Q: The target is a DUF1805 domain-containing protein: MTETEVHLKGGIGRGIVIPAGPVNLVAVIAARGMVGCGAFDVDALQNFTYPAAKVKPASGPSIQTIDDLLAGTIKSANQAAAALGVREGQTGREALDLLSAN

The starting design is an antibody Fv: VH: QITLKESGPTLVKPTQTLTLTCTVSGFSVKDYVMNWIRQPPGKALEWLGVIFILGNTDYNAAFMSRLTITKDNSKNQVVLTMNNMDPVDTATYYCARADYKSPSLSFDYWGQGTLVTVSS VL: DIQMTQSPSSLSASVGDRVTITCKASQDISIHVAWYQQKPGKAPKLLIYDASNLQTGVPDRFSGSGYGTDFTFTISSLQPEDIATYFCQQSYSSSWTFGQGTKLEIK

Computed backbone of the complex, before any changes:
Amino acid sequence: MTETEVHLKGGIGRGIVIPAGPVNLVAVIAARGMVGCGAFDVDALQNFTYPAAKVKPASGPSIQTIDDLLAGTIKSANQAAAALGVREGQTGREALDLLSAN
Amino acid sequence: QITLKESGPTLVKPTQTLTLTCTVSGFSVKDYVMNWIRQPPGKALEWLGVIFILGNTDYNAAFMSRLTITKDNSKNQVVLTMNNMDPVDTATYYCARADYKSPSLSFDYWGQGTLVTVSS
Amino acid sequence: DIQMTQSPSSLSASVGDRVTITCKASQDISIHVAWYQQKPGKAPKLLIYDASNLQTGVPDRFSGSGYGTDFTFTISSLQPEDIATYFCQQSYSSSWTFGQGTKLEIK
């Protein structure tokens, strides 16, 4: 597992990569919520009113790195994230910038 | 009981600035996404803009040079300002709350609307 | 902008009839469609959200379906109080747009 700083418009997010066999679990945690790869259950996180969204790859078959996630396209967002302006079609970076506001 | 009420002038002259205030009760504007929509007489609804929970905004590109949406959480109010009014802007103006239980942010509660006429 | 095209633009039906209105999006919008009822002189009322979910307090004779670009709104048994204009709305991307409306009248 690796953890790195991600510089966002509203502050520093926490980038996390967990190797899981042939894939990585990739996410960035910002001040108000998170963006993850396709493995994350954003609807389950809505049960806690935690803003969450997931990306599909901009290029290639999967999200493997933090850079892949930041360049990815938001595939879905839960209601808490949508209330902060996160929507399908944004980049992962654009969504995380919205989630980084205090 | 959830209510939204639009208030402001009902008649403005061409080139003037329109300011409308949406006052809500039964919920706090700090917790919900708020929108302005208008409807010209006999025509379709036009979405004007949104103010999200933290005060960031997005506007319909056709109007964005003339629109400002702000809110005051302590007064429970959302304010629409629209510059350089023209007779084609004659419409009923609505404020609406977005349903935060839906990712699509559907408009679950609307104000009664206020007709704004733009004429000399 | 994503265009929403409703069909038909108007229709007349009898009490008890099944009424169907369609809405076509200019691109894939997944399930991000809502349906509103607007009676003359009144604000729109949300009936259906996310293509198929019935809003609280809305009678179950109203329903919706669809995914992608083609969406359907149905009244299973038309009632006299259902005289209104009906609108679809997309909320998939910024600059949310509405269909042009379907005016429903009773014969």

How does it sit?

A: Every structure and binding outcome here is computed, not measured. HC and LC mark the binder's heavy and light chains, and numbering runs sequentially along each chain.

CDR-H2 covers target A83, L84 and G85, where a helix gives way to a loop. HC F52, I53 and L54 pack there, while HC I53 and N56 hydrogen-bond to the target backbone and HC V33 touches A83. CDR-H3 reaches target T49, Q79 and A82. Target R87 meets HC D58, LC S94 and LC W96.

Q: Does HC F52Y help or hurt?

A: It is predicted to help, and becomes the baseline, the best design so far. The CDR-H2 ring keeps target L84 and G85 and adds A83. Elsewhere, HC P103 gains target N78 and LC H32 gains target E88. The new hydroxyl shows no hydrogen bond, so the benefit may come from altered seating.

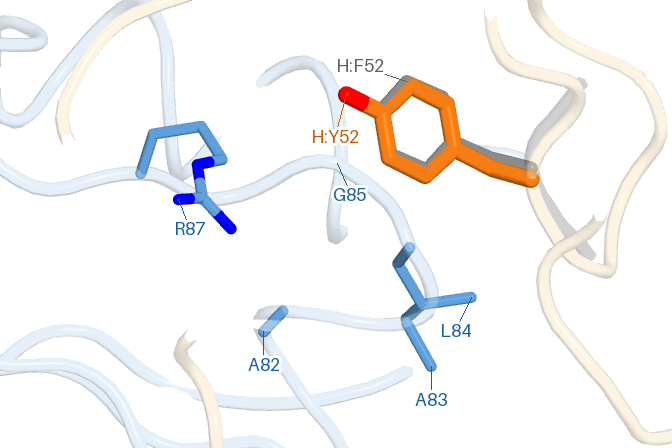
HC F52Y beside target A82, A83, L84, G85 and R87, with the old side chain gray, the new one orange and the target blue. These views use one predicted model apiece and draw its polar contacts as dashes; the text counts only contacts that most of the models share.

Q: Does HC Y100K compromise recognition of the target?

A: No, predicted recognition improves greatly, and the edit is carried forward. In the baseline, this CDR-H3 tyrosine only grazes target Q79. Lysine packs against it, and HC P103 now does too. A slender, flexible chain may fit beside this polar helix residue better than a broad ring.

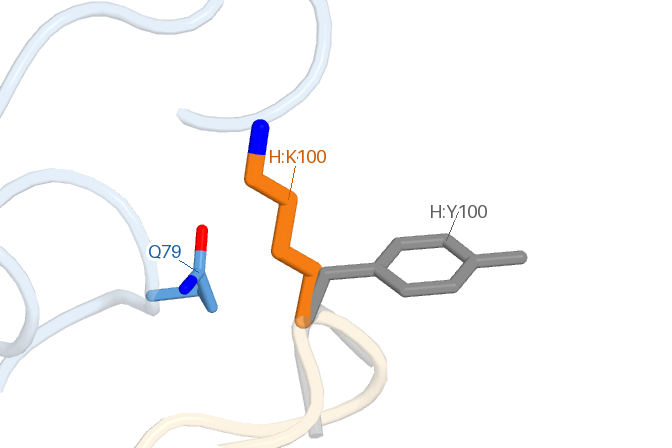
HC Y100K beside target Q79.

Q: Is HC K30A an improvement or a regression over the baseline?

A: Neither; its modelled binding is on par, and lysine stays. Neither residue makes a lasting target contact from this CDR-H1 position, which probably explains the indifference.

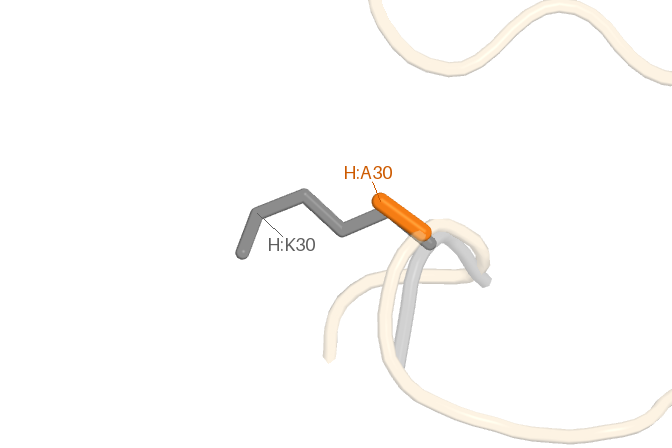
HC K30A, with no target residue near enough to draw.

Q: What does HC D99Y mean for target engagement?

A: Weaker engagement is expected. The CDR-H3 aspartate brushes target Q79, and tyrosine finds no stable partner. So small a contact explains little; the aspartate may help shape the loop.

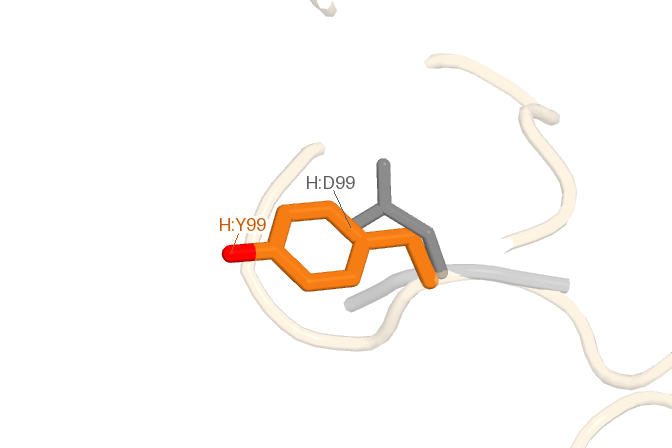
HC D99Y, with no target residue near enough to draw.

Q: Does HC N56W raise, lower or preserve binding?

A: It lowers predicted binding sharply. This CDR-H2 asparagine hydrogen-bonds to the backbone of target L84, whereas the tryptophan design cannot be placed reliably. A bulky indole probably cannot reproduce that close polar fit.

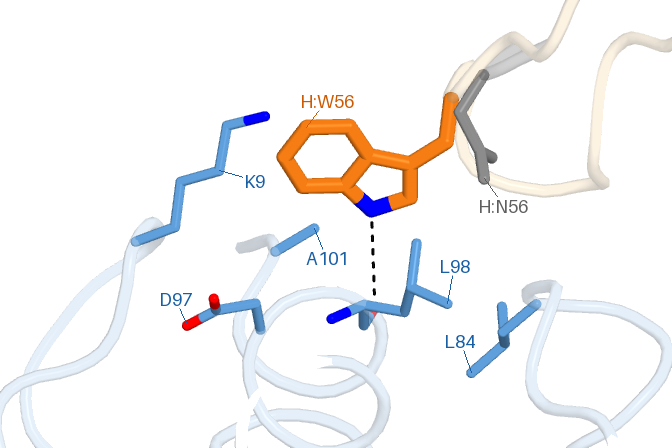
HC N56W with target K9, L84, D97, L98 and A101.

Q: Does LC S94A help or hurt?

A: It hurts, by prediction. In the baseline, the CDR-L3 serine lightly touches target R87, while alanine holds no contact. HC P103 also loses target Q79, and HC L105 loses target A82. Removing the hydroxyl may therefore shift how the whole Fv sits.

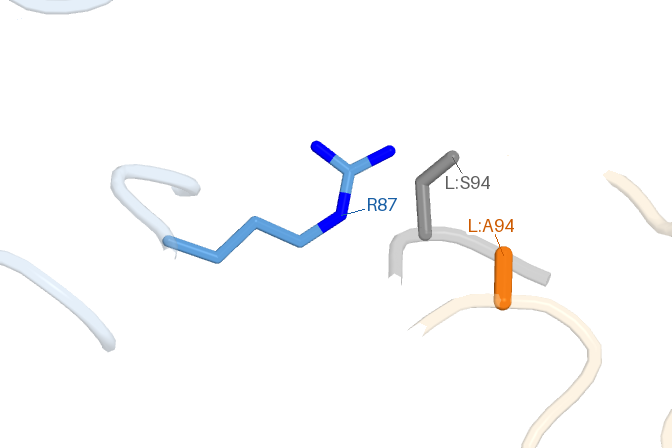
LC S94A beside target R87.

Q: Does HC P103L compromise recognition?

A: Yes, modelled recognition suffers. The CDR-H3 proline lies against target A77, N78 and Q79, and leucine keeps only N78. A new hydrogen bond from the LC S91 backbone to target R87 does not compensate. Proline's compact, rigid ring likely fits this surface and steadies the loop.

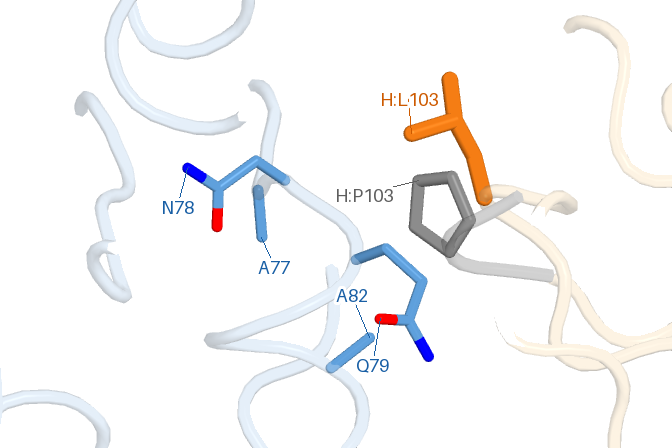
HC P103L with target A77, N78, Q79 and A82.

Q: Is HC Y52K an improvement or a regression?

A: A large predicted regression. Tyrosine covers target A83, L84 and G85, but with lysine no dependable pose emerges. That uncharged patch seems to suit a flat ring far better than a flexible, charged chain.

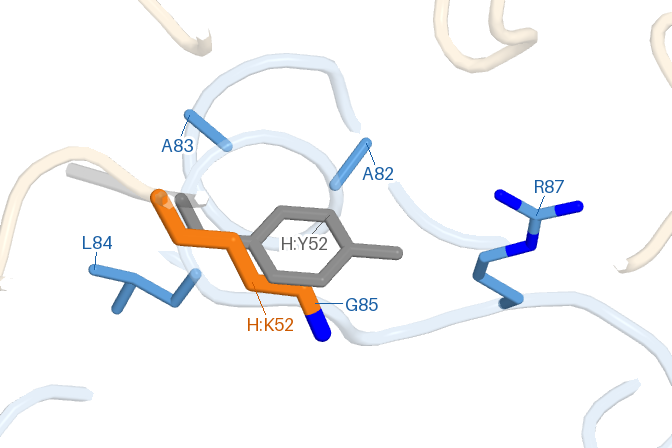
HC Y52K laid onto the earlier design's pose, with target A82, A83, L84, G85 and R87.

Q: What is the consequence of HC L54E for engagement?

A: Much weaker engagement is expected. The CDR-H2 leucine rests against target R32 and L84, and the glutamate design has no trustworthy placement. A nearby arginine does not guarantee a useful salt bridge. Leucine probably supplies nonpolar packing where a carboxylate is costly to bury.

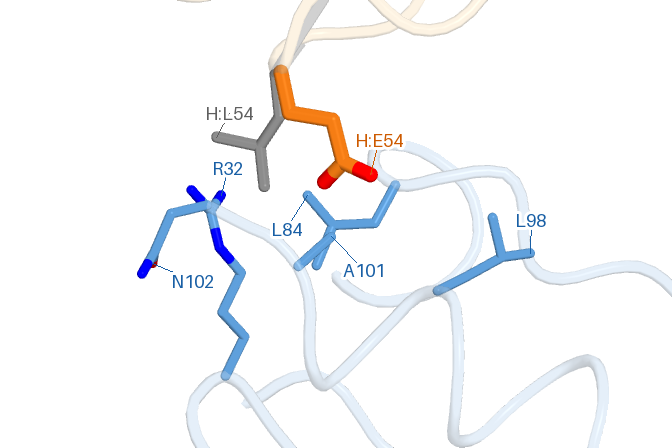
HC L54E with target R32, L84, L98, A101 and N102.

Q: Does HC I53Y raise, lower or preserve binding?

A: It greatly lowers computed binding. The backbone hydrogen bond and packing with target A83 survive, but the L84 contact goes. In CDR-H3, HC P103 loses target Q79 and HC L105 loses target A82, suggesting that the large ring disturbs the neighboring loop's fit.

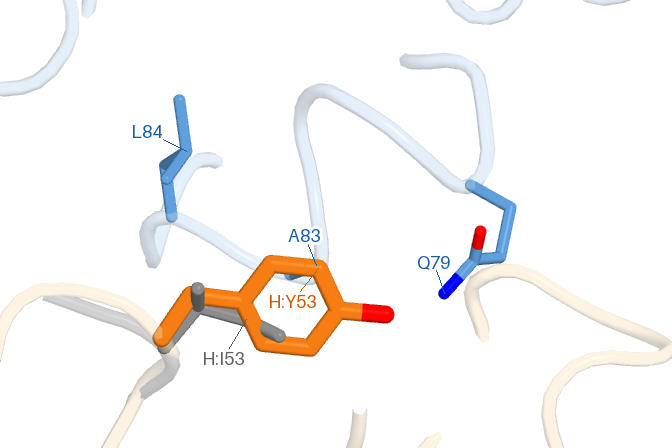
HC I53Y with target Q79, A83 and L84.

Q: Does the reversal HC Y52F help or hurt?

A: Neither, in the predictions, so tyrosine stays. Phenylalanine now covers the same target A83, L84 and G85. With HC K100 present, the hydroxyl appears dispensable despite tyrosine's earlier advantage.

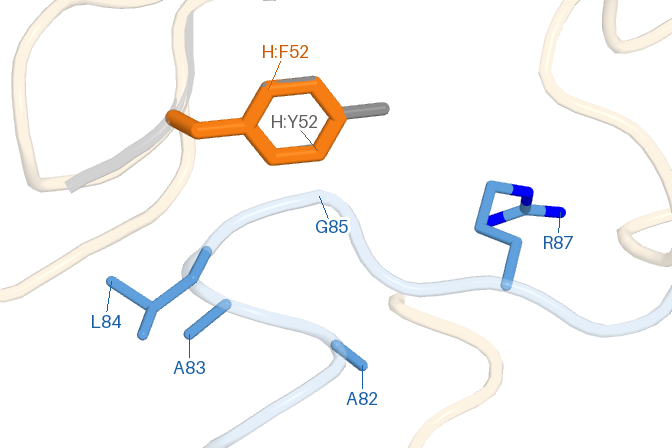
HC Y52F with target A82, A83, L84, G85 and R87.

Q: Does HC S102N compromise recognition?

A: Yes, predicted recognition is compromised. Both residues only skim target Q79, but neighboring HC P103 loses its packing there. The larger amide may nudge CDR-H3 out of position.

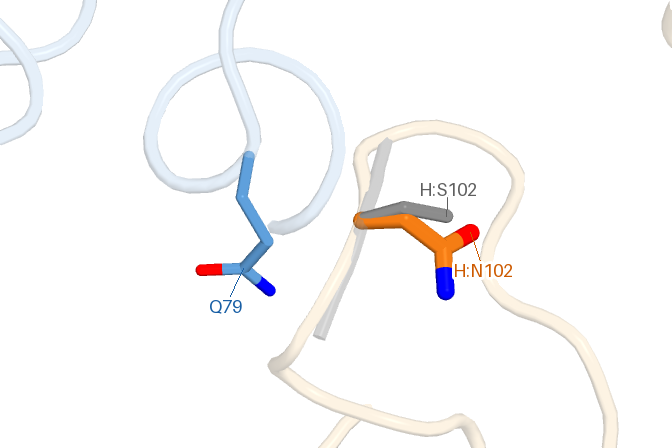
HC S102N beside target Q79.

Q: Is HC L54Q an improvement or a regression?

A: A regression in modelled binding. Glutamine keeps leucine's contact with target L84 and adds a hydrogen bond to its backbone, yet loses target R32. It costs less than glutamate, consistent with a site that disfavors polarity and especially negative charge.

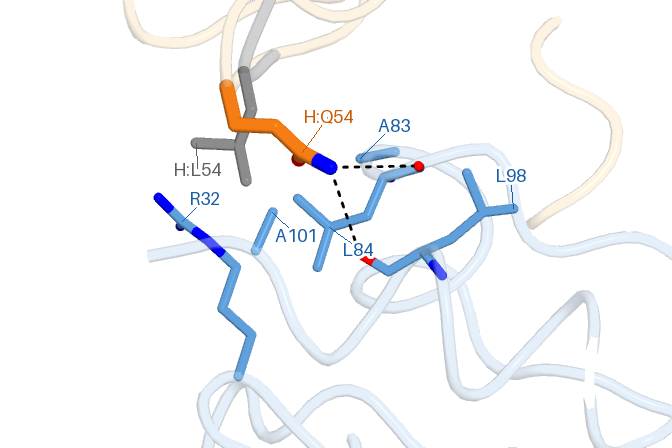
HC L54Q with target R32, A83, L84, L98 and A101.

Q: What does HC Y52D do to engagement?

A: Far weaker engagement is predicted. Without the ring over target A83, L84 and G85, the design finds no convincing pose. Both charges fare badly here, which points to a need for an uncharged packing surface.

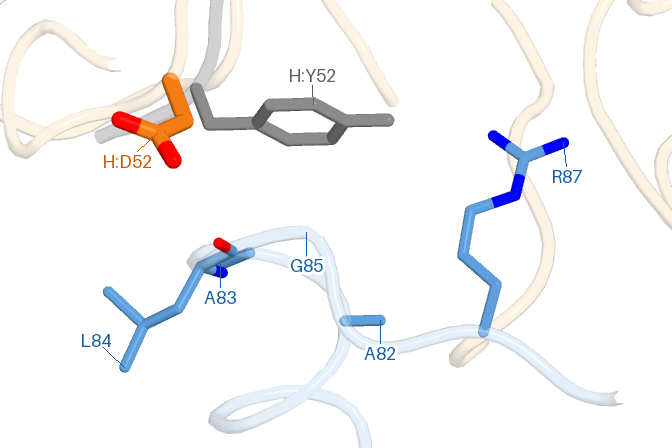
HC Y52D laid onto the earlier design's pose, with target A82, A83, L84, G85 and R87.

Q: Does HC I53V raise, lower or preserve binding?

A: It preserves predicted binding, and the baseline keeps isoleucine. Valine retains the backbone hydrogen bond and packing with target A83 while giving up L84. Tyrosine loses that contact too, so its penalty more likely comes from bulk.

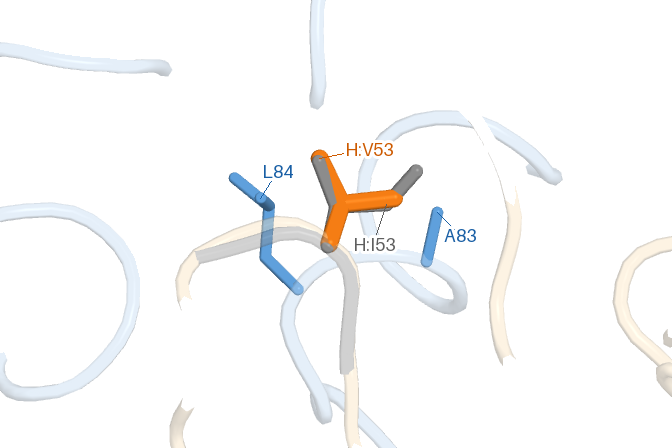
HC I53V with target A83 and L84.

Q: Which design is best overall?

A: HC F52Y + HC Y100K is predicted to bind far better than the start, with a confidently modelled interface. Its sequence is: VH: QITLKESGPTLVKPTQTLTLTCTVSGFSVKDYVMNWIRQPPGKALEWLGVIYILGNTDYNAAFMSRLTITKDNSKNQVVLTMNNMDPVDTATYYCARADKKSPSLSFDYWGQGTLVTVSS VL: DIQMTQSPSSLSASVGDRVTITCKASQDISIHVAWYQQKPGKAPKLLIYDASNLQTGVPDRFSGSGYGTDFTFTISSLQPEDIATYFCQQSYSSSWTFGQGTKLEIK

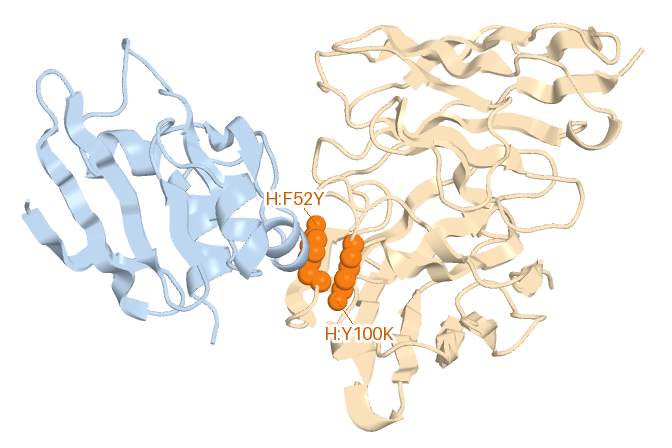
The final complex, with the target pale blue, the binder pale orange, and HC F52Y + HC Y100K as orange spheres.

Q: What does this target want from a binder?

A: The predictions favor a close CDR-H2 fit over target A83 to G85. That means an aromatic ring at HC 52, a compact branched side chain at HC 53, nonpolar leucine at HC 54, and asparagine at HC 56 to bond with the target backbone.

Around target A77 to A82, they favor lysine over tyrosine at HC 100 and proline at HC 103, with HC D99, HC S102 and LC S94 retained. HC V33 and L105 touch the target helix, LC W96 meets target R87, and LC H32 and Y92 meet target E88, though no edit tests their importance.

They disfavor charge at HC 52, glutamate or glutamine at HC 54, large rings at HC 53, 56 or 99, and edits that pull HC P103 away from target Q79.